Substitutions in a nanobody against a DUF1476 protein

The target is a DUF1476 domain-containing protein from Planctomycetota.

Target sequence: MSESGFERREEGFEAKFQAEGDQKFRLEMRRDKLFAQWVSGQLELSGEDAEDYAKTVIRADLQEPGDQDVIAKVQADLAAKGIEISAAELQEELDLCAEDAAAENG

Starting nanobody, numbered sequentially like the target: QVKLQESGGGLVQPGGSLRLSCASSVPITSIDIMGWYRQAPGKQRELVAGIFVVGKTNYADSVKGRFTISRDDAKNTVFLQMNSLTTEDTAVYYCNAYFVGETGTTDYWGQGTQVTVSS

Folding the sequences together gives this model.
Amino acid sequence: MSESGFERREEGFEAKFQAEGDQKFRLEMRRDKLFAQWVSGQLELSGEDAEDYAKTVIRADLQEPGDQDVIAKVQADLAAKGIEISAAELQEELDLCAEDAAAENG
Amino acid sequence: QVKLQESGGGLVQPGGSLRLSCASSVPITSIDIMGWYRQAPGKQRELVAGIFVVGKTNYADSVKGRFTISRDDAKNTVFLQMNSLTTEDTAVYYCNAYFVGETGTTDYWGQGTQVTVSS
């Protein structure tokens, strides 16, 4: 018996509406971790230090709606290491991370 | 590899309360999202509540205001406080652990605990 039926697409309007909120919540986590991973590379972090840094990025994203707080935090962290990346460039990278998160898992 | 054990289910009257627990075999500080899902007979499994490793929460509309997800990192346990229960809450409740890795995502599921709301 094929296991592909177990991974059936969501069917019906009720299942779709409930699943969309769950997917959005999961996609937010994936985007934030991808972005934190990229920033960790710029900061030359690895292992546990990169994992701890990722939590700080995710936490900054929770403080207010929109991306301004997470961009400002990351920009400051980079600047503290002498790395200047504009808010516009950071926003572009965050948007790419969101696209990558969505594309890899649908 | 990750084992999740639910407890706290049972029979309760409408209007009553139950508290579910999900114990994890690994530190929950290492799990990106912990969640509660439920499945009633003849229905698809649905999200009830989720919680990020850093505390952000998400709730299904049908339980918002009545259910509360919480975590105790020291006990490696996530809880679901269920208040104002109705017969429509009758289901098997599953704990889920969601990981975001470098190469993809992984879900781990518990075996489930039955909640029955009945007069």

Every structure and binding outcome here was computed, and none was measured.

The first variant combined F52S and N58Y in the nanobody's CDR2 with Y98V in CDR3. F52 had rested against the target's F25, E28, M29 and I58, N58 against F25, and Y98 against R26. With these substitutions, the binder was expected to bind less tightly. S52 only grazed F25 and M29, while Y58 added the target's G21 and V98 still met R26. Three other binder residues each lost a contact, but no single substitution could be blamed.

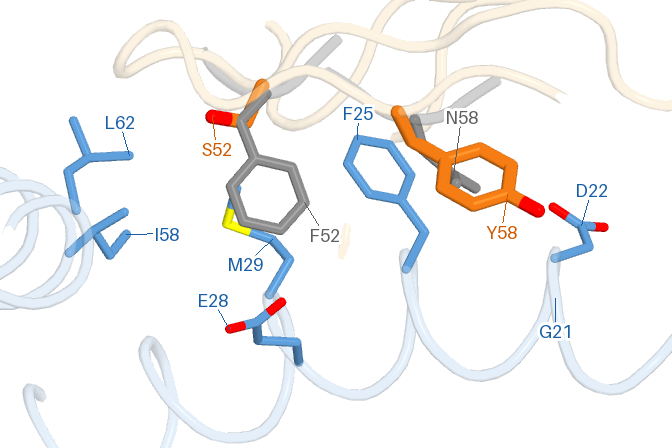
F52S and N58Y near the target's G21, F25, E28, M29 and I58, with old side chains gray, new ones orange and target residues blue. Dashes in these pictures mark polar contacts in a single prediction; the discussion ignores those that don't recur across predictions.

Back on the starting design, V53F replaced a CDR2 valine that only brushed the target's M29 and K55. It appeared detrimental to predicted binding. The ring settled against M29, K55 and I58, but the binder's T29 lost its backbone hydrogen bond to K55, and F52 and V54 each lost a contact. The extra bulk probably displaced its neighbours.

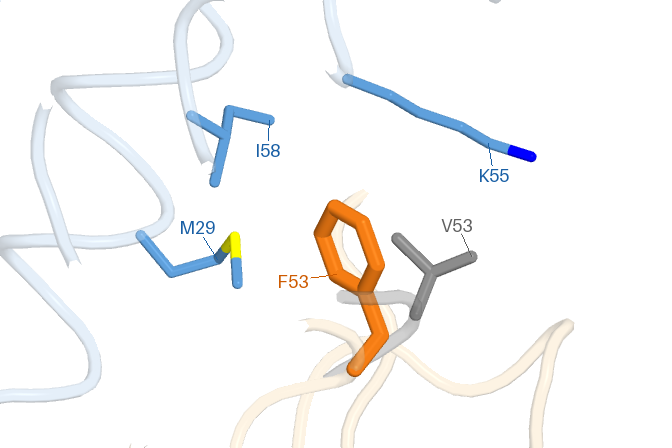
V53F beside the target's M29, K55 and I58.

Next came I33V, N58I and N96M. In CDR1, I33 had lain against the target's F25, R26 and M29; N58 had touched F25, and N96 in CDR3 had hydrogen-bonded to R26. The predicted effect was a severe impairment. The variant could not be placed reliably on the target. Methionine cannot reproduce asparagine's hydrogen bonding, and valine has less reach than isoleucine, but their effects were not separated.

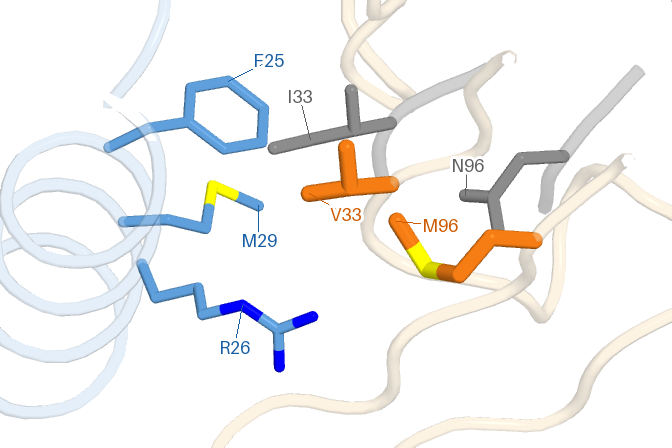
I33V and N96M with the target's F25, R26 and M29.

F52D, alone, exchanged the ring that touched the target's F25, E28, M29 and I58 for a small acid. Predicted affinity turned out higher, and this variant became the running best. D52 kept only F25 and M29 and formed no salt bridge, while the binder's V54 lost its contact with the target's K55. These contacts did not explain the gain, though the ring was evidently dispensable.

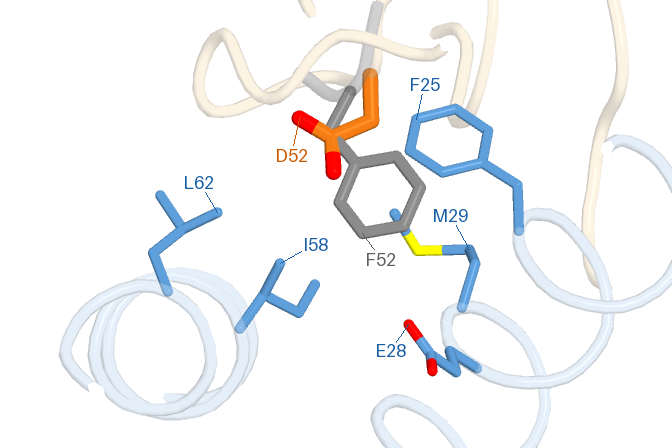
F52D among the target's F25, E28, M29, I58 and L62.

On that background, Y98N replaced the CDR3 tyrosine lying against the target's R26. As a result, a great deal of predicted affinity was lost. N98 still touched R26, so the difference may have lain in the quality of the contact. An aromatic ring offers arginine a broad face and a cation–pi attraction, which a small amide cannot match.

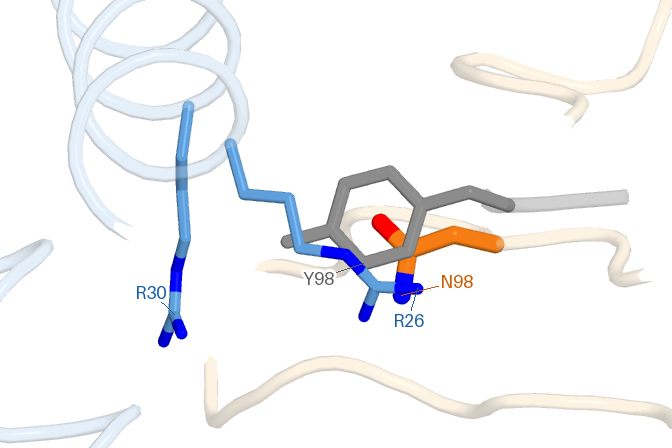
Y98N beside the target's R26 and R30.

The next variant carried D32Y, G50M and V100N. In CDR1, D32 had touched the target's M29 and formed a salt bridge with K33. G50 in CDR2 had just grazed F25, and V100 in CDR3 had touched R30 and K33, with a backbone hydrogen bond to the latter. In silico, this looked like a downgrade. Y32 gained the target's I58 and a hydrogen bond to E51, M50 met D22, F25 and R26, and N100 kept the backbone bond. However, two salt bridges disappeared, the one to K33 and one from the binder's K56 to the target's E28, which may have outweighed the new packing.

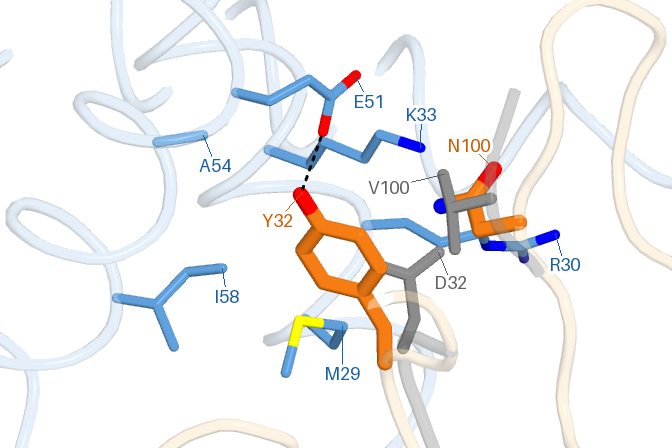
D32Y and V100N near the target's M29, R30, K33, E51 and I58.

T103Y changed a CDR3 residue with no lasting target contact. With it, the binder was expected to bind about as tightly as the running best, and it was set aside. The tyrosine found no steady partner either, presumably remaining exposed to solvent.

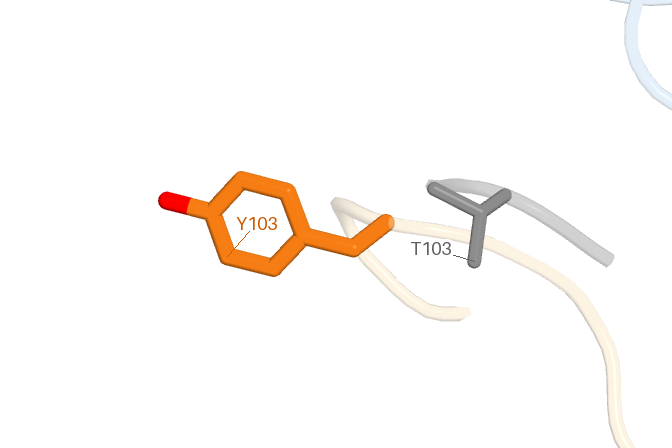
T103Y, with no target residue close enough to draw.

G101D put an acid in place of a nearby glycine, also out of steady contact with the target. It appeared inconsequential for predicted binding and was not kept. D101 stayed unengaged, so the loop seemed to tolerate the charge without profiting from it.

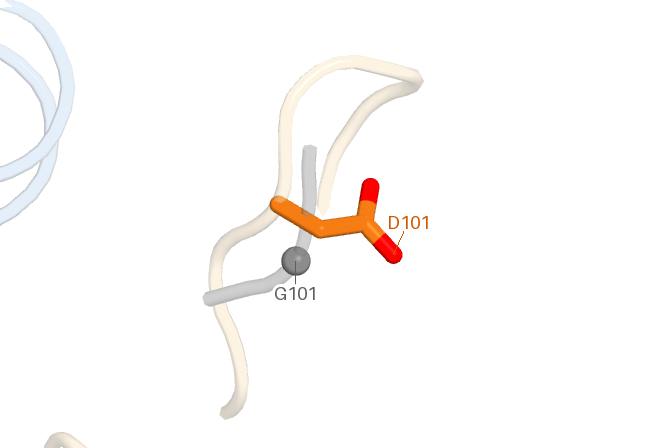
G101D, with no target residue within drawing range.

N58F, V100W and T105L then arrived together. N58 had touched the target's F25, V100 its R30 and K33, and T105, in CDR3, its R30. The modelled result was a major impairment, and no trustworthy bound arrangement emerged. Tryptophan may have been too large where the backbone approaches K33, though either companion could have contributed.

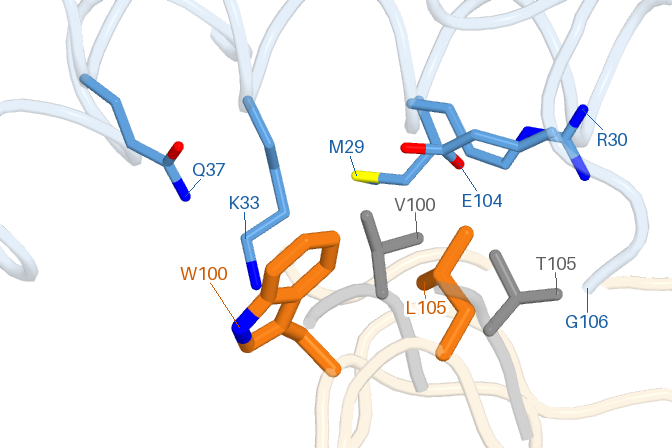
V100W and T105L laid onto the earlier design's pose, near the target's M29, R30, K33 and Q37.

V54F enlarged a CDR2 valine that sat against the target's I58, R59 and L62. Predicted affinity turned out much lower. The ring kept I58 and L62 but traded R59 for K55. That modest exchange hardly explained so large a drop; perhaps the site suited a compact, branched side chain better than a flat ring.

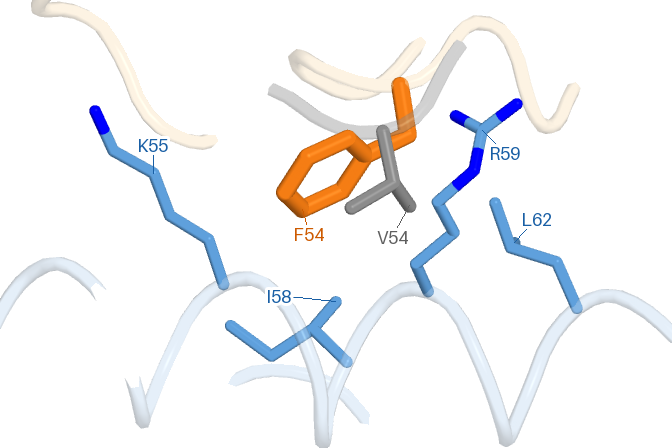
V54F against the target's K55, I58, R59 and L62.

Another variant joined Y98F to G101D and T103Y. Of the old residues, only Y98 had a steady target contact, with R26. As a result of the three, predicted affinity was gained, and all entered the running best. F98 touched both R26 and R30, D101 remained free, and Y103 skimmed the target's N105, while the binder's V54 lost L62. Since the other two had been neutral alone, keeping the ring and dropping its hydroxyl was the likeliest cause, but Y98F was never isolated and a joint effect remained possible.

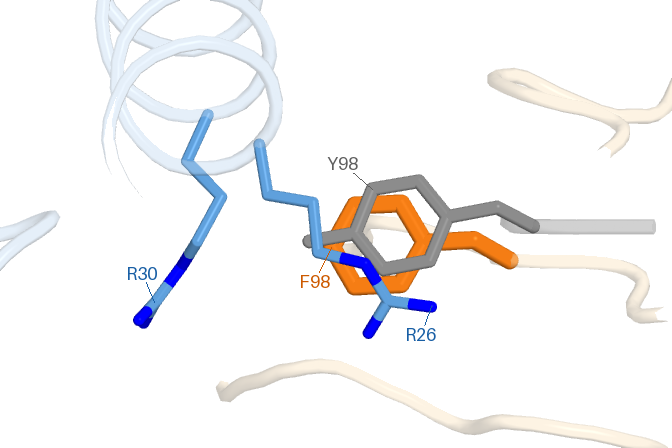
Y98F beside the target's R26 and R30.

V100A then trimmed the valine that touched the target's R30 and K33 and hydrogen-bonded to K33 through its backbone. In silico it looked like an upgrade, and it joined the running best. A100 kept the R30 contact and the backbone bond. The binder's D101 gained a backbone hydrogen bond to R30 and its E102 a hydrogen bond to the target's Q37, although T105 lost R30. The smaller side chain probably let CDR3 settle closer to the helix.

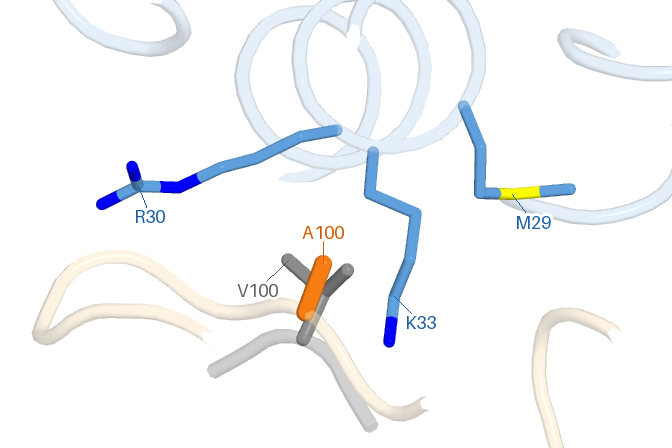
V100A with the target's M29, R30 and K33.

E102Y replaced the CDR3 glutamate now bonded to the target's Q37. With it, the binder was expected to bind about as tightly, so the glutamate stayed. Y102 lay against the target's L34 and N105 and made backbone hydrogen bonds to R30 and N105, apparently just offsetting the lost bond.

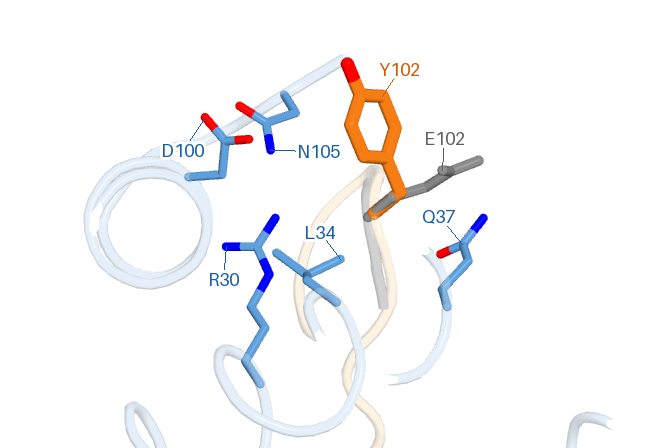
E102Y near the target's R30, L34, Q37 and N105.

D32L, N96R and E102Q altered three polar contacts: D32's salt bridge to the target's K33, N96's hydrogen bond to R26, and E102's to Q37. The set appeared highly detrimental to predicted binding, and no dependable complex was obtained. Removing two acids and adding an arginine opposite R26 plausibly clashed with this positively charged stretch of the target, though the individual shares were unknown.

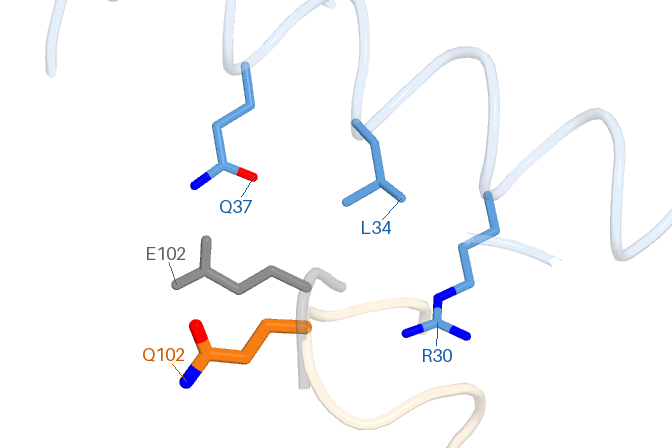
E102Q laid onto the earlier design's pose, near the target's R30, L34 and Q37.

V53Y returned to the CDR2 valine, which now lightly touched the target's M29, K55 and I58. The prediction was a probable impairment. Y53 pressed against all three, while the binder's K56 lost its contact with the target's Q63. As with phenylalanine, a ring here seemed to gain contacts at its neighbours' expense.

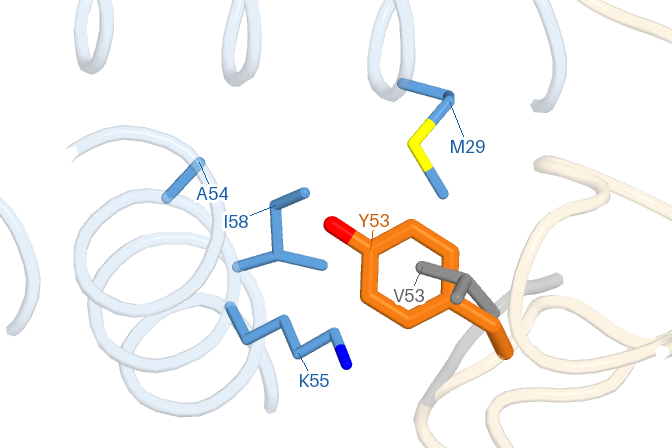
V53Y beside the target's M29, K55 and I58.

I33L moved a branch point in the CDR1 side chain resting on the target's F25, R26 and M29. Predicted affinity turned out far lower. L33 lost M29, the binder's D52 lost F25, and its K56 gave up hydrogen bonds to the backbone of the target's I58 and D61. New packing by K56 and T105 did not compensate. Isoleucine's exact shape probably helped seat CDR2 as well.

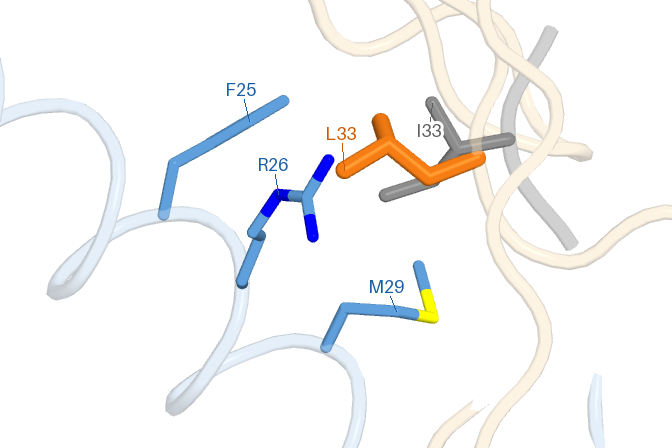
I33L against the target's F25, R26 and M29.

The best design overall was the one reached with V100A, carrying F52D, Y98F, V100A, G101D and T103Y. It was predicted to bind far better than the start, with a confidently modelled interface.

Final sequence: QVKLQESGGGLVQPGGSLRLSCASSVPITSIDIMGWYRQAPGKQRELVAGIDVVGKTNYADSVKGRFTISRDDAKNTVFLQMNSLTTEDTAVYYCNAFFADEYGTTDYWGQGTQVTVSS

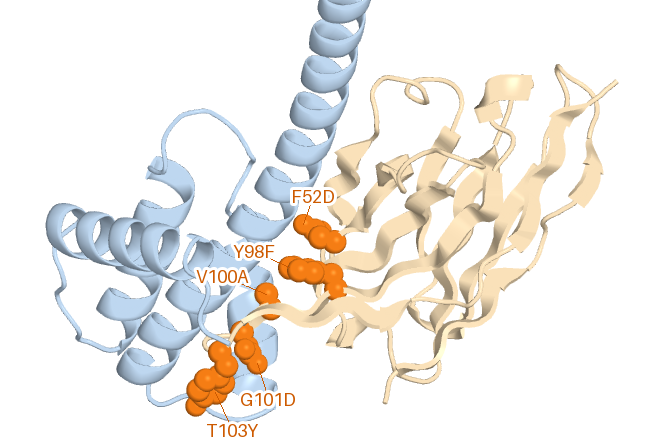
The whole final complex, with the target pale blue, the binder pale orange and side chains differing from the start as orange spheres.

The predictions favored a binder fitted closely to the target's helical face from D22 to Q37. Its nonpolar F25 and M29 were best served by isoleucine at binder position 33, with a small aspartate beside them at 52. The target's R26 drew hydrogen bonds from the binder's Y37 and N96, a salt bridge from D107, and an aromatic ring at 98, phenylalanine in the best design. The target's K33 paired with the binder's D32, while alanine at 100 suited a close backbone approach to R30 and K33. Binder positions 101 to 103 were more forgiving.

Near the target's K55, I58 and R59, the predictions favored compact valines at binder positions 53 and 54, with K56 bonding to the target's backbone. They argued against rings at 53 or 54, leucine at 33 and asparagine at 98. Less certainly, because these came only in combinations, they also discouraged bulk at 100 and removing the polar partners of R26 and K33.